Mutations at the interface between a nanobody and a DUF3006 protein

An arginine on an exposed strand marked this site on the target, a bacterial DUF3006 domain-containing protein, offering a binder both a backbone for hydrogen bonds and a long side chain to lie against. All structures and changes in binding described here were computed predictions, and none was measured.

The target sequence was: MAESIEEGSLVFVADGEDGVGAVRRLLPEENAVIVYIENSGDFLIPASGVRAVHAGKVMLDLDHLSRPVLEAIGRARKSEYPH

The starting nanobody, numbered sequentially and not by an antibody scheme, was: QLQLVESGGGLVQAGGSLRLSCTASGSMYFAGWFRQGPGKEREFVAVISGSNGSTYYVDSVKGRFTISRDNAKNTLYLQMNSLKSEDTAVYYCAAFTSLWSPYKYWGKGTRVTVSS

This is the structural model for those sequences.
């Protein structure tokens, strides 16, 4: 239940999908984490943008993420399914 | 060693506006504002990322405060609108110089007092 976020934790947006990135750094005083999103770089993710932490994995809450982060996630998901 | 100097604090009536500035002696990567109200612990207010300009605010100021930066001047801003008495605090600028810098640098603070 009370899982902690660690540097290196894989970051996901949906169960059953490949991860979109990994946690790079914790900013506890800002109540946020820095997440590397594949092919887009590092983004600041507020704690409100984390839906769940389970088994060393971090699930993002798309409803609480900024447009630049959502666009980066979209690019990462597209790279998993090249046309 | 990064030095941060805040300015723009003062006395303002509720509903008013102030703009805080923080001038840095060098580049800032993650930069933000914290505040400490009377009898309270220091709390996060807002942060802006250097890599993509994304911002994040504590819920109590969202829609009223806007953080921005001018990289050419190494200056961070906090535009505070619709001020409330609960916004009374000493406001501190804080920054990291890079993604991996282990140390957060702090200014000395600027006082904001919001009167009814």
């Amino acid at each position: 239940m009370a899982e902690s976020i660690e540097e290196g934790s894989l970051v996901f947006v949906a169960d059953g999908e490949d991860g979109v990135g990994a946690v790079r750094r914790l900013l506890p005083e800002e109540n946020a984490v820095i997440v590397y999103i594949e092919n887009s770089g590092d983004f600041l993710i507020p704690a409100s943008g984390v839906r769940a932490v389970h088994a060393g994995k971090v699930m993002l809450d798309l409803d609480h993420l900024s447009r630049p982060v959502l666009e980066a996630i979209g690019r990462a998901r597209k790279s998993e399914y090249p046309h | 060693q990064l030095q941060l100097v805040e300015s723009g604090g003062g006395l303002v009536q509720a509903g008013g506006s102030l703009r805080l500035s923080c001038t840095a002696s060098g580049s800032m990567y993650f930069a933000g504002w914290f505040r400490q109200g009377p009898g309270k612990e220091r709390e996060f207010v807002a942060v802006i990322s250097g890599s993509n300009g994304s911002t994040y605010y504590v819920d109590s100021v969202k829609g009223r405060f806007t953080i921005s930066r001018d990289n050419a001047k190494n200056t961070l801003y906090l535009q505070m609108n619709s001020l409330k008495s609960e916004d009374t605090a000493v406001y501190y600028c804080a920054a990291f110089t890079s993604l991996w810098s282990p140390y957060k640098y702090w200014g000395k603070g600027t006082r904001v007092t919001v009167s009814s």

The arginine, target R25, was hydrogen bonded to the backbone of binder L99 and S101 in CDR3. Nearby, target L27, I34 and L44 formed a hydrophobic patch, while target E29 and E30 presented negative charge from a helix. Each mutant was made from the best design so far, the incumbent, and judged against it.

The predicted effect of N52W with L99F on binding was a reduction. In CDR2, N52 had hydrogen bonded to the backbone of target D42 and rested on F43, while binder L99 lay against target I34 and D42. The mutant could not be placed reliably on the target, so crowding by the two aromatic rings was only an inference.

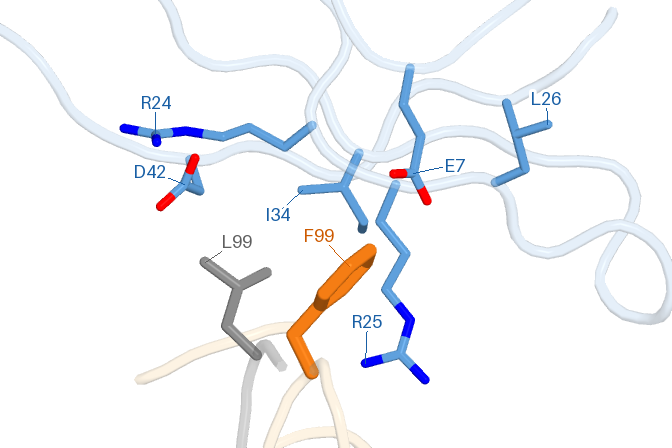
L99F is laid onto the incumbent's pose near target R24, R25, I34 and D42, with the old side chain gray, the new one orange and target residues blue. Each close-up shows one of several predicted models, with close polar atoms joined by dashes; some don't hold up in repeat predictions, and the text doesn't count them.

The V47K and N52V mutant, modelled with the target, was seemingly a weaker binder. Binder V47 had touched target L44, a nonpolar neighbour ill suited to lysine, and valine at binder position 52 lacked an amide to offer the backbone of target D42. No dependable structure emerged to favor either explanation.

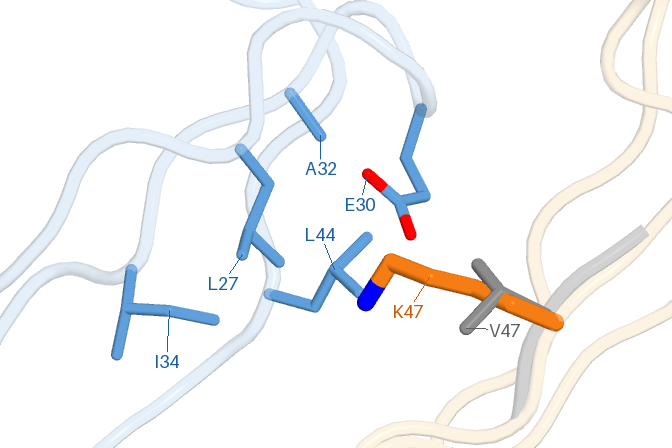
V47K is overlaid on the incumbent's pose among target L27, E30, I34 and L44.

Under Y56F and S98N, the interface was predicted to become weaker. Binder Y56, just beyond CDR2, had covered target L44 and P46, whereas binder S98 only grazed target R25. Phenylalanine kept the ring and shed the hydroxyl, and with the new pose uncertain, the contacts did not explain the loss.

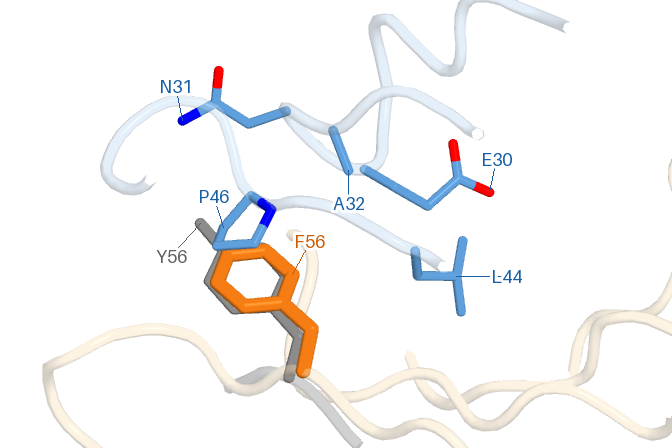
Y56F is shown beside target N31, A32, L44 and P46.

Given N52V and Y56Q, the nanobody was expected to bind worse. The mutations removed the amide beside target D42 and the ring over target L44 and P46. A flexible, polar glutamine plausibly made a poor cover for those nonpolar residues, although its position remained unresolved.

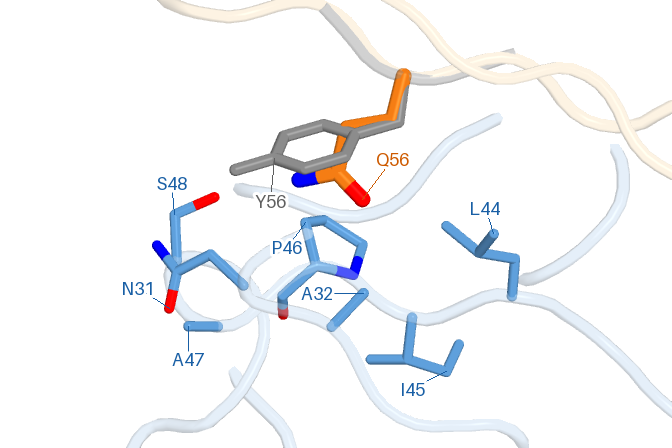
Y56Q is superimposed on the incumbent's pose near target A32, L44 and P46.

S54T with S101R was predicted to leave the nanobody less able to bind. In CDR2, S54 had only brushed target L44 and S66. Binder S101 had held target R25 through its backbone, so an arginine there was unlikely to help that bond and may have brought two positive charges together. The complex was too uncertain to confirm this.

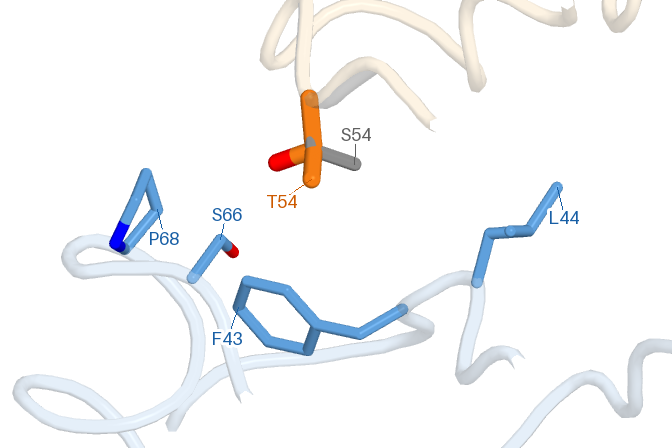
S54T is laid onto the incumbent's pose beside target F43, L44, S66 and P68.

Modelling Y56R with S101T suggested poorer binding. A charged chain replaced the ring on target L44 and P46, and a branched residue arrived where the binder's backbone met target R25. Either could have disturbed the fit, and no trustworthy pose was obtained.

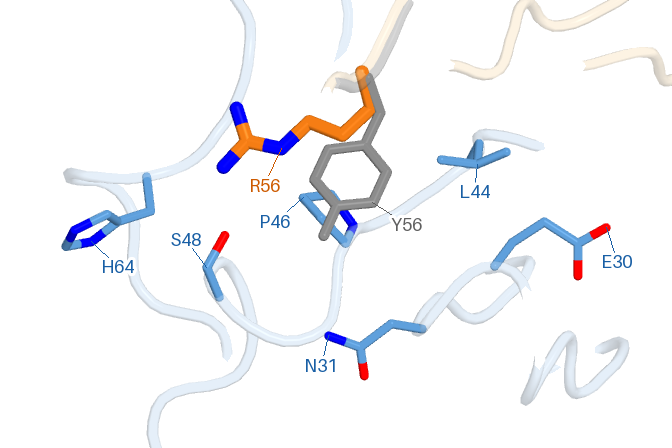
Y56R is overlaid on the incumbent's pose near target E30, N31, L44 and P46.

The computed effect of V47Y and Y56N was a reduction in binding. Both original residues had leaned on target L44. Enlarging one while making the other small and polar may have spoiled the packing around that leucine, though the new contacts could not be established.

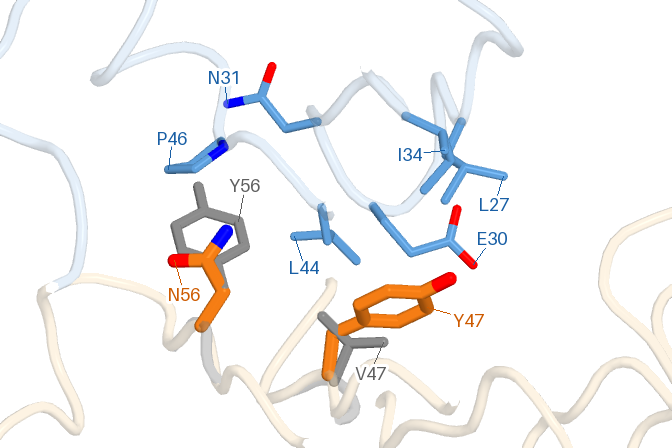
Y56N and V47Y are superimposed on the incumbent's pose among target E30, I34, L44 and P46.

The S54L and S101R mutant appeared, when modelled, to be a weaker binder. Leucine added bulk where serine had scarcely reached target L44 and S66, but the mutant had no well-defined pose. Arginine at binder position 101 had now accompanied two losses, which fitted repulsion from target R25 without isolating it.

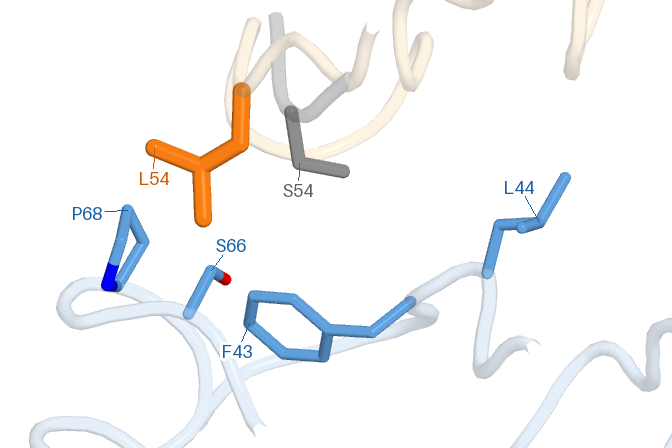
S54L is shown with target F43, L44, S66 and P68.

Under F30I and S49T, the interface was predicted to become far stronger, and this mutant became the incumbent. In CDR1, F30 had touched target I34 and L44, whereas I30 lay against target R25, L27 and I34. In CDR2, T49 reached target L44, where serine had made no lasting contact. Binder V47, S54 and L99 gained packing against target E30, L44 and R25 respectively, although binder F96 lost target L27. Two compact, branched side chains seemed to share the hydrophobic patch better than one ring had covered it, but neither could be credited alone.

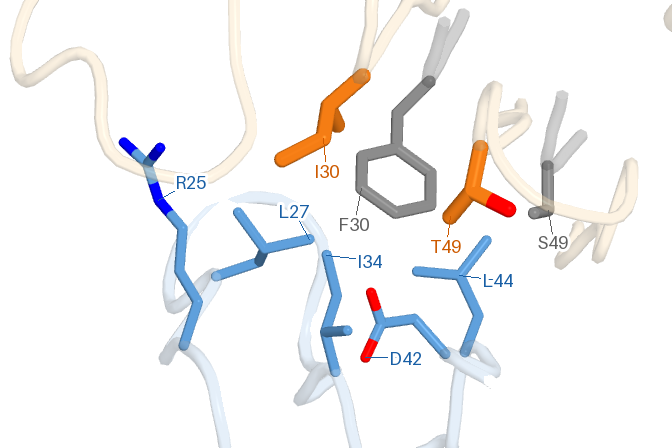
F30I and S49T are shown against target R25, L27, I34 and L44.

Given I30F and K104R, the new incumbent was expected to bind far worse. Restoring the ring removed the isoleucine from target R25, L27 and I34. Binder K104 had formed salt bridges with target E29 and E30, and arginine kept that charge in a different shape. The result fitted a preference for isoleucine, but with no reliable structure, K104R could have shared the blame.

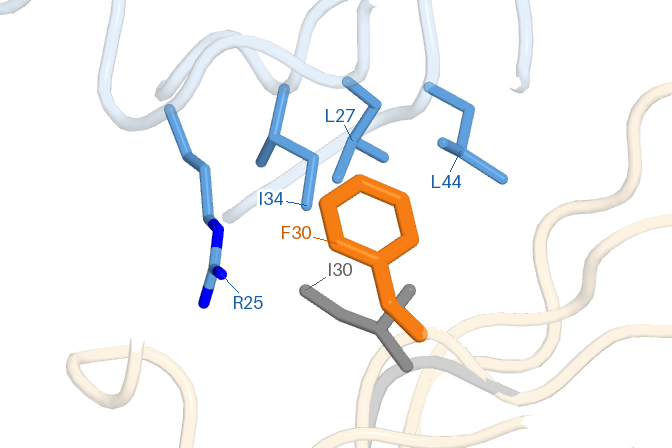
I30F is laid onto the incumbent's pose among target R25, L27, I34 and L44.

S98Y with L99Y was predicted to leave the nanobody much less able to bind. Binder L99 had nestled among target R24, R25 and I34 while its backbone bonded to R25, which binder S98 only skimmed. The mutant's placement was uncertain, but both aromatic replacements of L99 had now accompanied losses, suggesting limited room there.

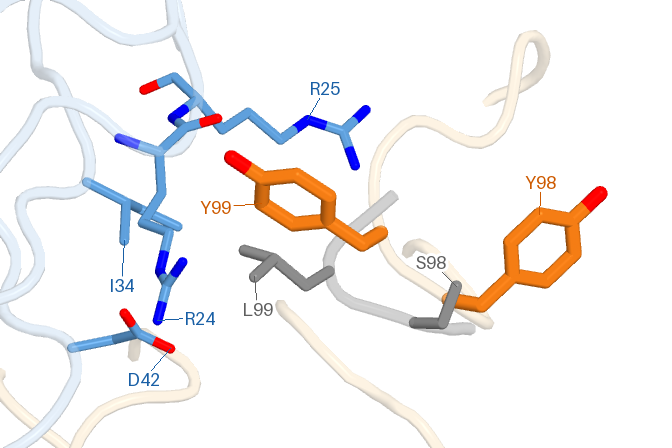
L99Y and S98Y are overlaid on the incumbent's pose near target R24, R25, I34 and D42.

Modelling T49G with N52G suggested far poorer binding. Glycine stripped away the threonine on target L44 and the asparagine that had engaged target D42 and F43. It probably also loosened CDR2, although no convincing complex was available to show this.

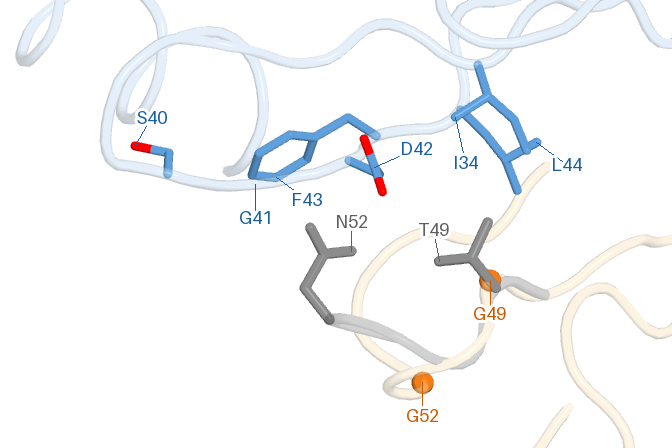
N52G and T49G are superimposed on the incumbent's pose beside target D42, F43 and L44.

The predicted effect of S51D and W100Y was an improvement in binding, and both were carried forward. In CDR3, Y100 lay against target R24 as tryptophan had, a ring being a natural partner for arginine. Binder S51 had hardly touched target D42, and D51 now placed a like charge close to it, while binder L99 lost its packing against target R25. These contacts did not explain the gain.

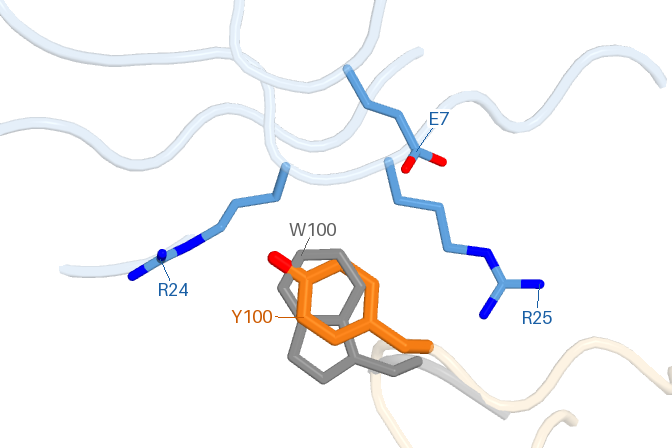
W100Y is shown with target E7, R24 and R25.

The S54G and F96Y mutant, modelled in complex, was seemingly a weaker binder. By now binder S54 rested on target F43 and hydrogen bonded to the backbone of L44, whereas glycine only grazed that leucine. Binder Y96 met target R25 as phenylalanine had. Elsewhere, binder I30 lost target I34, and binder Y56 exchanged target A32 for N31. The missing serine bond was a plausible cause, though F96Y could not be excluded.

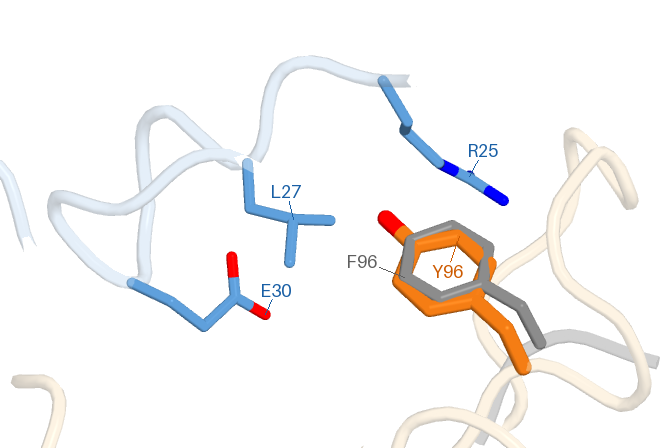
F96Y is shown beside target R25, L27 and E30.

Under G53D and S101A, the interface was predicted to become stronger, and the mutant replaced the incumbent. Binder position 53 made no persistent contact before or after, and A101 kept the backbone bond to target R25, which evidently needed no serine hydroxyl. The contacts left the improvement unexplained.

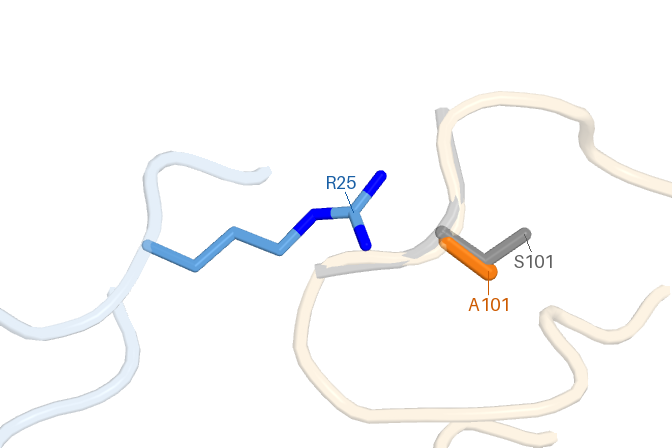
S101A is shown next to target R25.

Given S54T and A101S, the nanobody was expected to bind worse. Binder T54 retained serine's packing against target F43 and L44 and its bond to the L44 backbone, and binder S101 still bonded to target R25. Only the contact of binder Y56 with target A32 disappeared. The result agreed with a preference for alanine at position 101, but S54T had also appeared in an earlier loss, so the cause stayed open.

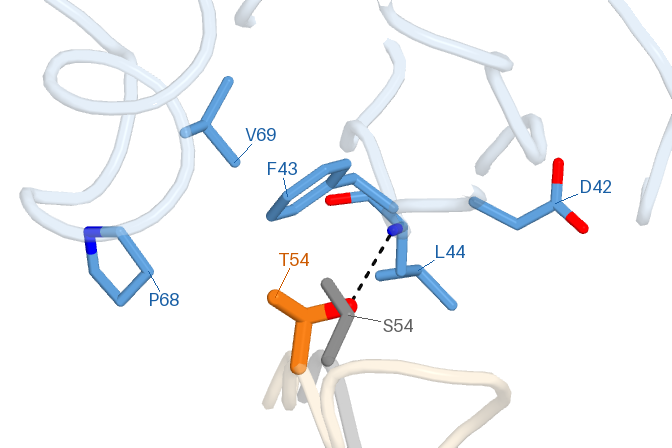
S54T is shown among target D42, F43, L44, P68 and V69.

The best design overall carried F30I, S49T, S51D, G53D, W100Y and S101A. It was predicted to bind far better than the starting nanobody, and its interface was modelled with confidence.

Its sequence was: QLQLVESGGGLVQAGGSLRLSCTASGSMYIAGWFRQGPGKEREFVAVITGDNDSTYYVDSVKGRFTISRDNAKNTLYLQMNSLKSEDTAVYYCAAFTSLYAPYKYWGKGTRVTVSS

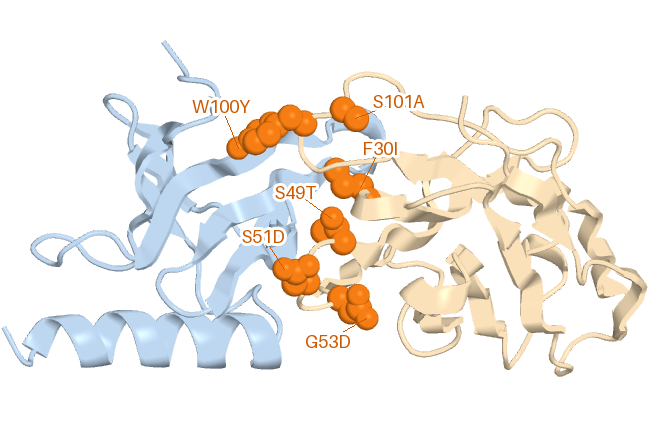
The whole final complex is shown with the target pale blue, the binder pale orange and the side chains that differ from the start as orange spheres.

Taken together, the predictions favored compact, branched side chains over the target's hydrophobic patch of L27, I34 and L44, supplied by binder I30, V47 and T49, with the ring of binder Y56 covering target A32, L44 and P46. Along the target strand from S40 to L44 they favored small polar residues able to bond to backbone, binder N52 and S54, joined by a hydrogen bond from binder Y29 to target D42. Target R24 and R25 were met by the rings of binder F96 and Y100, the side chain of binder L99, and the backbone of L99 and a small A101. The acidic target pair E29 and E30 took a positive charge from binder K104, with binder F34 and F44 packed alongside. Binder D51 and D53 came with gains but had no evident role.

Because mutations always came in pairs, the lessons on what to avoid remained inferences. The predictions disfavored designs with an aromatic ring at binder position 30 or 99, a large or charged residue at 47, arginine or threonine at 101, or glycine at 49, as well as every replacement tried for N52, S54 and Y56.